# Substitutions in a nanobody against cytochrome c5

The target is cytochrome c5 from Legionella jordanis.

Target sequence: MHLRILPLIIGSVLAYTTSAATHHPQEFLKNIQGSKNEGEQIVQHFCSNCHAEQPMIVIGAPRMNQKEDWEPRIKNGVSVVMQHTIEGVGAMPPRGGCFECSDQQLILAIIAMLPKEFKESFSTALEKSNSK

Starting nanobody, numbered sequentially along the chain: EVQLVESGGGLVQAGGSLRLSCAASGRTSSTFYMGWFRQAPGKERTFVARISIVLGRTYYADSVKGRFTISRDNAKNTVYLQMNSLKPEDTAIYYCAAKYIFRPSGEFDYWGQGTQVTVSS

Predicted structure:
């Protein structure tokens, strides 16, 4: 058989890791769909370089759970937050660079990054904007 | 486009239970609401229940509160309607419906073909 995933060589303990090395973002996103921590996993894999409490890339992105960072963005309204996420704004690329993420997954990621005190009001405002 | 296929309808005695399923396929990634409507013979279609796909919040018509429960299995893109304590007046065709994120037109944009529920005395 010529199904060699590369020379693959690489030990049997790594058989799964060899397969993981060929996975695409779409497979990851499909595999986490419906999990209890789906939003947190998306943040961890796609958003945290800029949005973590200690970001690797410092560009002024609102940091996870930081009320002082998120309050001005939330004050502009849920529609503006969603528009900026989908279309990009400043140094933040469209969809945070996760073009494979669904709109549902982007919403989950935003909610996961919000301080606890803003999660419910954001969710309620998002529902109102979609119910009419 | 999303496609919706209902199943689980049938004939059941009053006081009984049924569970309806609505499997979504196609462009499921943008749905914001999924829900259930019903239409009794000679009547207008009426709201039964809806669930926010992302947020998990549920809403029910007064006539079914406490008896019906809507839920979703996001991994399967499927929504369920658990119907308990069924009454003859619950007899109807039950339709699954979906509404997309960021589409402010009408309440629901897409509809299934319906599944018959008949509750006998």
């Amino acid at each position: 058989m010529h199904l060699r995933i590369l020379p693959l060589i690489i030990g049997s303990v790594l058989a799964y890791t060899t397969s993981a090395a060929t996975h695409h973002p779409q497979e990851f996103l499909k595999n986490i769909q419906g999990s209890k921590n789906e939003g947190e996993q998306i943040v961890q894999h796609f958003c945290s370089n800029c949005h973590a409490e200690q970001p690797m890339i410092v560009i002024g992105a609102p940091r996870m759970n930081q009320k002082e960072d998120w309050e001005p963005r939330i004050k502009n309204g849920v529609s503006v937050v969603m528009q900026h996420t989908i279309e990009g704004v400043g140094a933040m690329p469209p969809r945070g660079g996760c073009f494979e993420c669904s709109d549902q997954q982007l919403i989950l990621a935003i909610i996961a990054m919000l301080p606890k005190e803003f999660k419910e009001s954001f969710s309620t405002a998002l529902e109102k904007s979609n119910s009419k | 486009e999303v496609q919706l296929v209902e199943s689980g309808g049938g004939l059941v005695q009053a006081g009984g239970s049924l569970r309806l399923s609505c499997a979504a396929s196609g462009r499921t990634s943008s749905t914001f609401y999924m829900g259930w409507f019903r239409q009794a013979p000679g009547k207008e279609r009426t709201f039964v229940a809806r669930i926010s796909i992302v947020l998990g919040r549920t809403y029910y018509a007064d006539s079914v509160k406490g008896r019906f429960t809507i839920s979703r299995d996001n991994a399967k893109n499927t929504v369920y309607l658990q119907m308990n304590s069924l009454k003859p007046e619950d007899t109807a065709i039950y339709y699954c419906a979906a509404k997309y994120i960021f589409r402010p037109s009408g309440e629901f944009d897409y509809w299934g073909q319906g599944t018959q529920v008949t509750v006998s005395s």

All structures and binding outcomes here are predictions from modeled complexes, not measurements.

## Trial 1: T31Y and F102Y

The binder's T31, in CDR1, made a backbone hydrogen bond to target Q104. F102, in CDR3, lay against M82 and made a backbone hydrogen bond to N130. Changing both to tyrosine was predicted to disfavor binding, so the starting sequence remained the working design. The complex could not be modeled reliably, and either substitution could have been responsible.

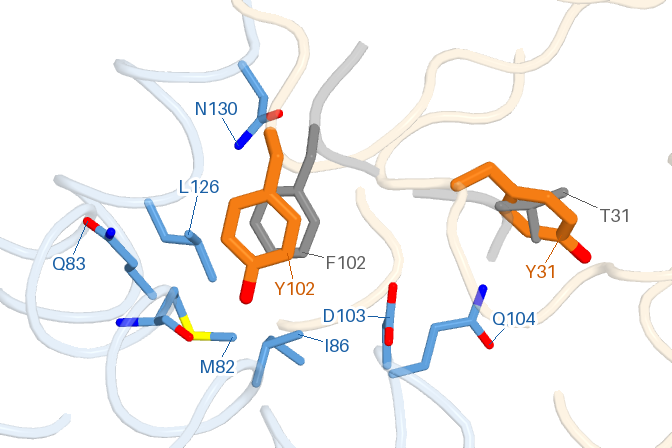
T31Y and F102Y near target M82, Q104 and N130, with old side chains gray, new ones orange and target residues blue. The close-ups each come from a single predicted structure, whose polar contacts are dashed; a bond that most other predictions lack is treated as absent in the text.

## Trial 2: I101Q

I101, in CDR3, rested on the target's D103 and I107. With I101Q, the binder was predicted to hold the target less firmly, and the substitution was dropped. No dependable pose emerged, but a polar amide probably suits the greasy surface of I107 poorly.

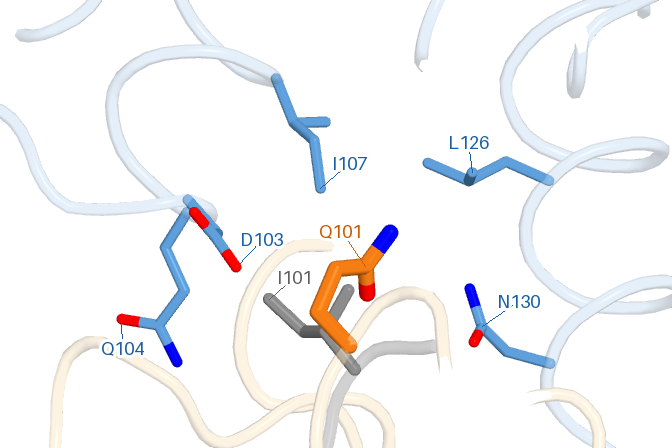
I101Q near target D103 and I107.

## Trial 3: Y100G and F102M

In CDR3, Y100 only grazed target N130, while F102 touched M82 and bonded to N130. Computed affinity with Y100G and F102M was about level with the working design, which was retained. M102 moved to the target's S79 and S129 and kept the backbone bond, though binder S30 lost its hydrogen bond to D103. Neither aromatic ring appeared essential.

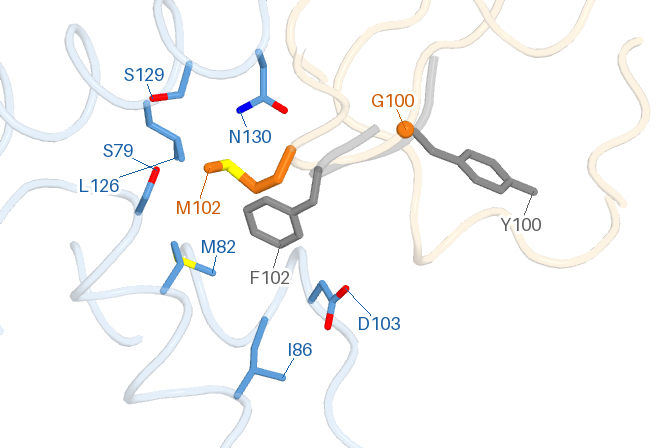
Y100G and F102M near target S79, M82, S129 and N130.

## Trial 4: I101H

Histidine replaced the binder's isoleucine beside target D103 and I107. Predicted binding worsened sharply, and I101 stayed. There was no trustworthy structure to inspect, but together with glutamine, this suggested that the site disliked polar side chains.

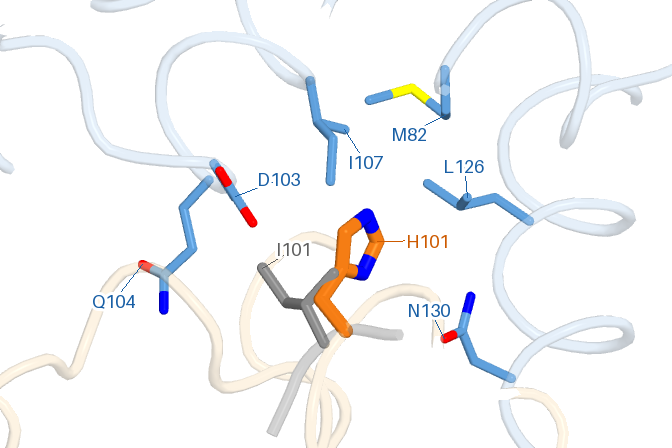
I101H near target D103 and I107.

## Trial 5: F32H and Y59D

The binder's F32, in CDR1, sat against target L126, E127 and N130, and Y59, in CDR2, touched and hydrogen-bonded to E127. F32H with Y59D was predicted to disfavor binding strongly and was discarded. The pose was uncertain. Histidine is a more polar neighbor for L126, and aspartate could repel E127, so either may have hurt.

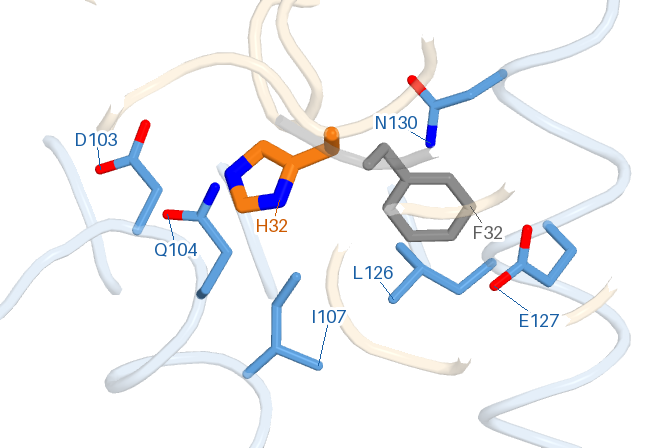
F32H near target L126, E127 and N130.

## Trial 6: S30N and S52K

S30, in CDR1, hydrogen-bonded to target D103, and S52, in CDR2, brushed E127. With S30N and S52K, the modeled binder held the target far less firmly, so both serines stayed. No convincing pose was found. Lysine might have paired with E127, but these positions may lack room for longer side chains.

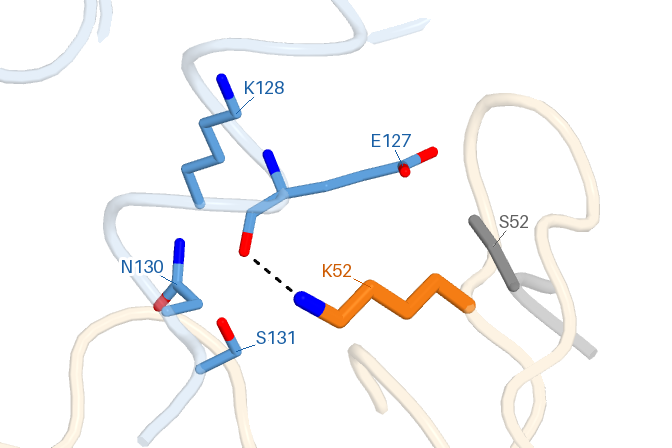
S52K near target E127 and K128.

## Trial 7: S29D and S52Q

The binder's S29, in CDR1, leaned on target S102, while S52 sat at the edge of E127. S29D with S52Q lowered the expected affinity and was set aside. The binder could not be placed with confidence. Aspartate may have been unwelcome near the acidic D103, or position 52 may again have been crowded.

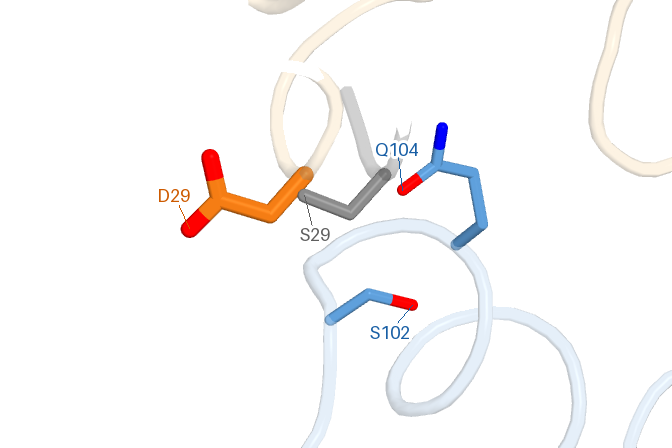
S29D near target S102 and Q104.

## Trial 8: S29T and F102G

Binder S29 touched target S102, and F102 contacted M82 and N130. Under S29T and F102G, predicted binding held roughly steady, and the working design was unchanged. T29 still met S102, although binder S30 lost its bond to D103. G102 kept the hydrogen bond to N130 with no side chain at all, suggesting that the backbone was what mattered there.

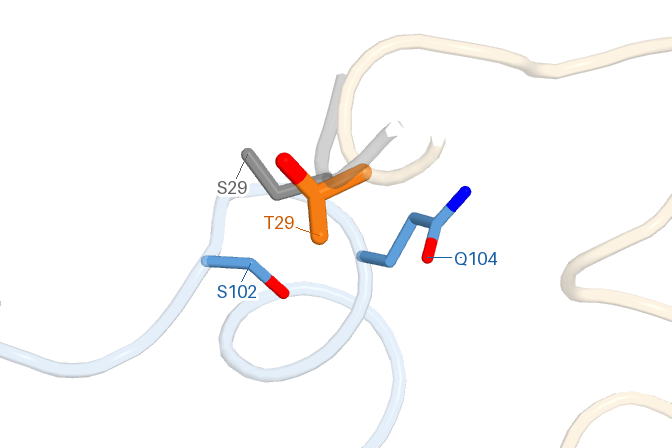
S29T near target S102 and Q104.

## Trial 9: Y100L and I101F

The binder's Y100 had little contact with target N130, and I101 lay on D103 and I107. Y100L with I101F was predicted to favor binding, and this became the working design. L100 remained peripheral, while F101 touched Q104 as well as D103 and I107. Binder S29 also gained a backbone hydrogen bond to Q104. A larger nonpolar side chain plausibly filled the site better, though I101F was not tested alone.

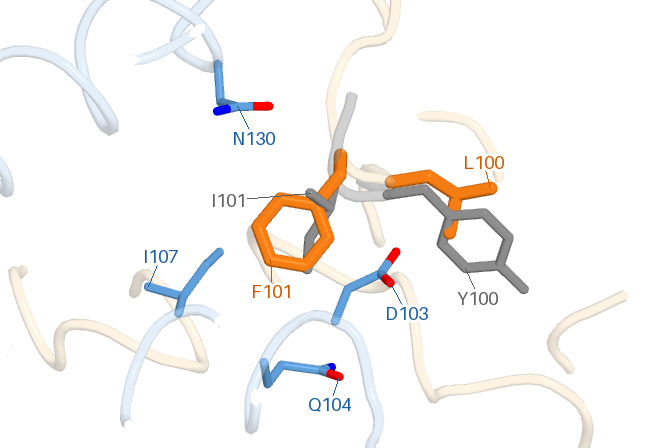
Y100L and I101F near target D103, Q104, I107 and N130.

## Trial 10: R57F and F102N

R57, in CDR2, formed a salt bridge with target E120, hydrogen-bonded to T124 and lay along S123, T124 and E127. F102 still touched M82 and bonded to N130. With R57F and F102N, the binder was predicted to hold the target more firmly, and both were carried forward.

F57 covered the same stretch of helix without arginine's polar bonds, and N102 kept the backbone bond. Elsewhere, binder F32 reached I107 and Y33 gained contact with N130 and a bond to the E127 backbone, while F101 left Q104. Exposed salt bridges often contribute little, so a closer overall fit may have outweighed the loss.

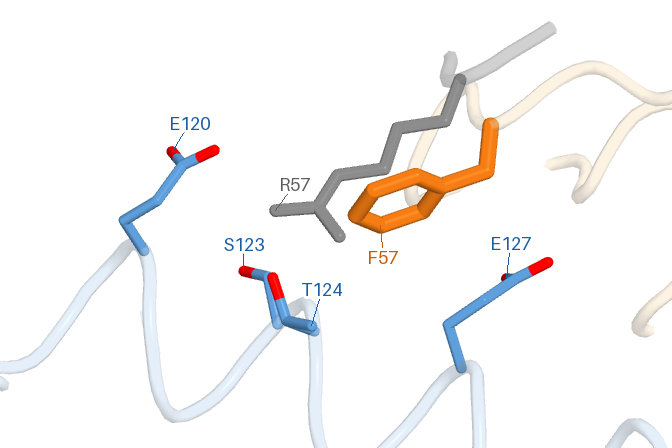
R57F near target E120, S123, T124 and E127.

## Trial 11: R50Y and F57H

In CDR2, R50 skimmed target S131, and F57 covered S123, T124 and E127. Computed affinity fell steeply with R50Y and F57H, and neither was kept. Without a reliable pose, the cause was unclear. Histidine may have covered the helix less well, or tyrosine may have disturbed the neighboring loops.

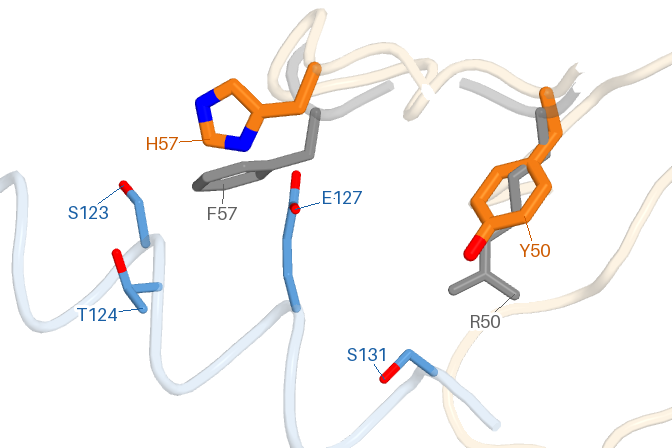
R50Y and F57H near target S123, T124, E127 and S131.

## Trial 12: F32Y and Y33N

The binder's F32 now touched target I107, L126, E127 and N130. Its neighbor Y33 lay across E127, N130 and S131, hydrogen-bonding to E127's side chain and backbone. With F32Y and Y33N, predicted binding worsened, and the pair was rejected. Y32 gained a hydrogen bond to E127 but lost L126, and N33 retained only a faint contact with N130. The new bond apparently could not make up for the lost aromatic packing.

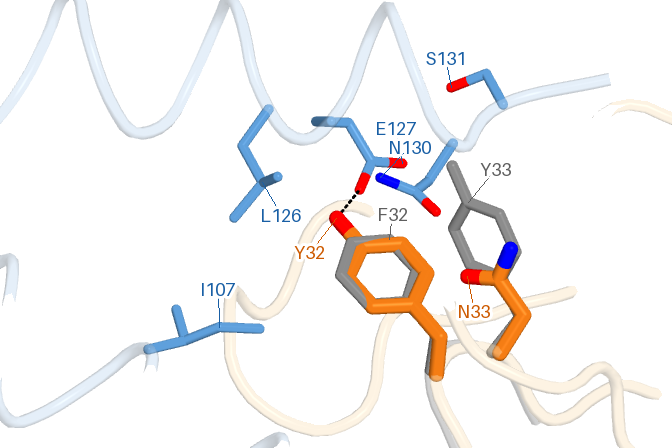
F32Y and Y33N near target I107, L126, E127, N130 and S131.

## Trial 13: V54L and F101Y

V54, in CDR2, pressed against target Q104, I107 and L108. F101 by now sat among M82, D103, I107, L126 and N130. V54L with F101Y was predicted to disfavor binding strongly, so the working design stood. No credible pose resulted. Leucine may have been too bulky against the helix, or the tyrosine hydroxyl may have been buried without a partner.

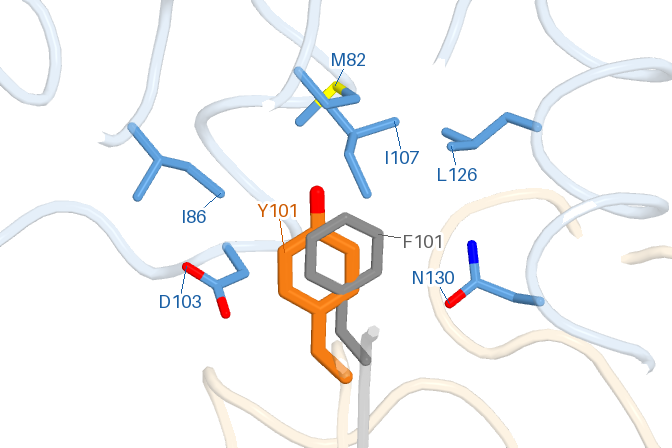
F101Y, laid onto the earlier design's pose, near target M82, I107, L126 and N130.

## Trial 14: L55M and F101L

L55, in CDR2, contacted target S123, L126 and E127, and F101 occupied the site between M82, I107 and L126. With L55M and F101L, the modeled binder held the target less firmly, and neither was adopted. M55 kept leucine's contacts, but L101 touched only D103, and binder F32 lost I107. This pointed to position 101, where a nonpolar side chain probably also needed the ring's reach.

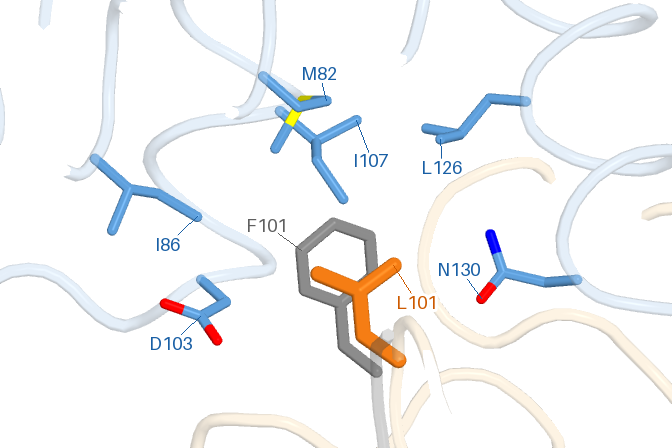
F101L near target M82, D103, I107 and L126.

## Trial 15: T28M and F32A

In CDR1, T28 made a backbone hydrogen bond to target Q104, and F32 spanned I107, L126, E127 and N130. T28M with F32A brought a large decline in expected affinity and was abandoned. The model gave no secure placement. Removing the ring probably left a gap in the interface, although T28M may have contributed.

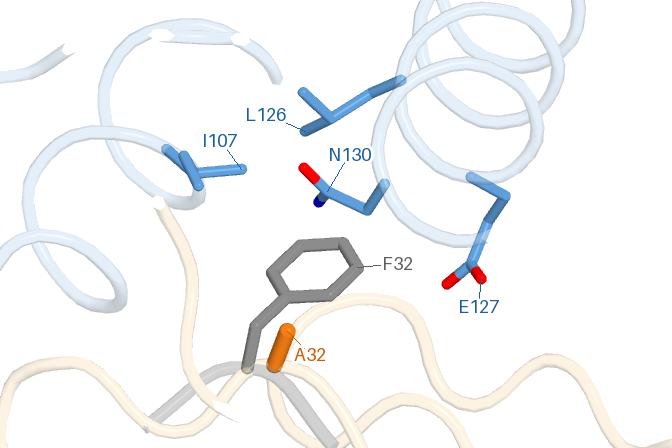
F32A near target I107, L126, E127 and N130.

## Trial 16: V54A

The binder's V54 touched target Q104, I107 and L108. With V54A, predicted binding improved, and the substitution joined the working design. A54 kept Q104 and I107 but gave up L108. In the new model, binder S52 hydrogen-bonded to E127, I53 touched Q104, and F101 reached I86 while leaving D103 and I107. A smaller side chain may have let the binder settle closer, consistent with the poor showing of the pair containing V54L.

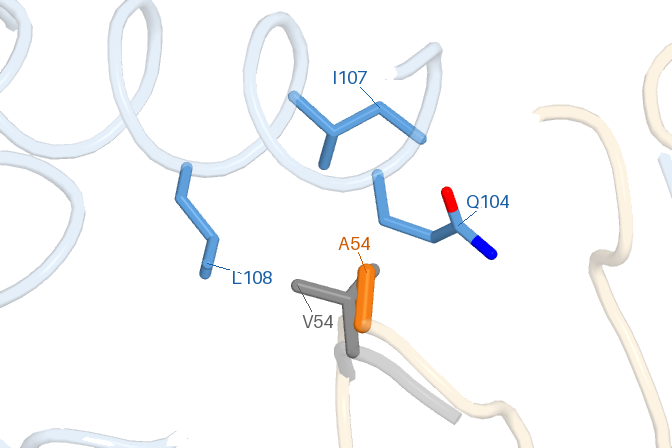
V54A near target Q104, I107 and L108.

## The resulting design

The best design carried V54A, R57F, Y100L, I101F and F102N. It was predicted to bind far better than the start, although its modeled interface was only moderately confident.

Final sequence: EVQLVESGGGLVQAGGSLRLSCAASGRTSSTFYMGWFRQAPGKERTFVARISIALGFTYYADSVKGRFTISRDNAKNTVYLQMNSLKPEDTAIYYCAAKLFNRPSGEFDYWGQGTQVTVSS

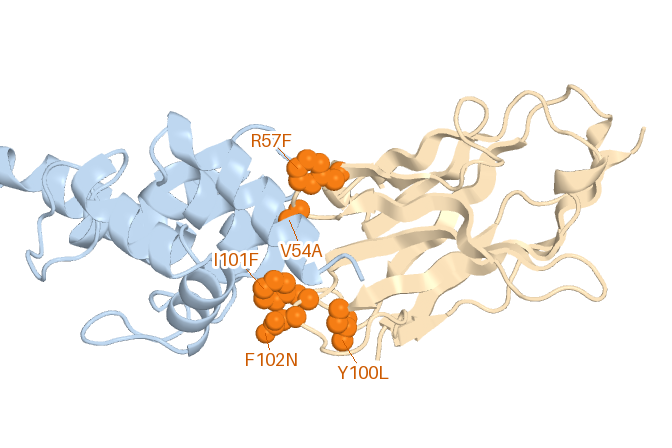
The final complex, with the target pale blue, the binder pale orange and side chains that differ from the start as orange spheres.

## What this target wants

The predictions favor phenylalanines at binder positions 32 and 101, covering the target's nonpolar M82, I86, I107 and L126. Along the helix from S123 to E127, they favor L55 and F57, with Y33 hydrogen-bonding to E127. Position 54, facing Q104 and I107, does best with a small side chain such as alanine.

Around that core, binder residues 28 to 31 supply hydrogen bonds to D103 and Q104, mostly through the backbone, and framework residues N74 and N77 bond to Q33. Position 102 holds N130 through its backbone and, like position 100, tolerates quite different side chains.

The predictions argue most clearly against polar side chains at 101. On the weaker evidence of paired substitutions, they also discourage leucine there, replacing the rings at 32 and 33, enlarging 52 or 54, and placing acidic residues near the target's D103 or E127.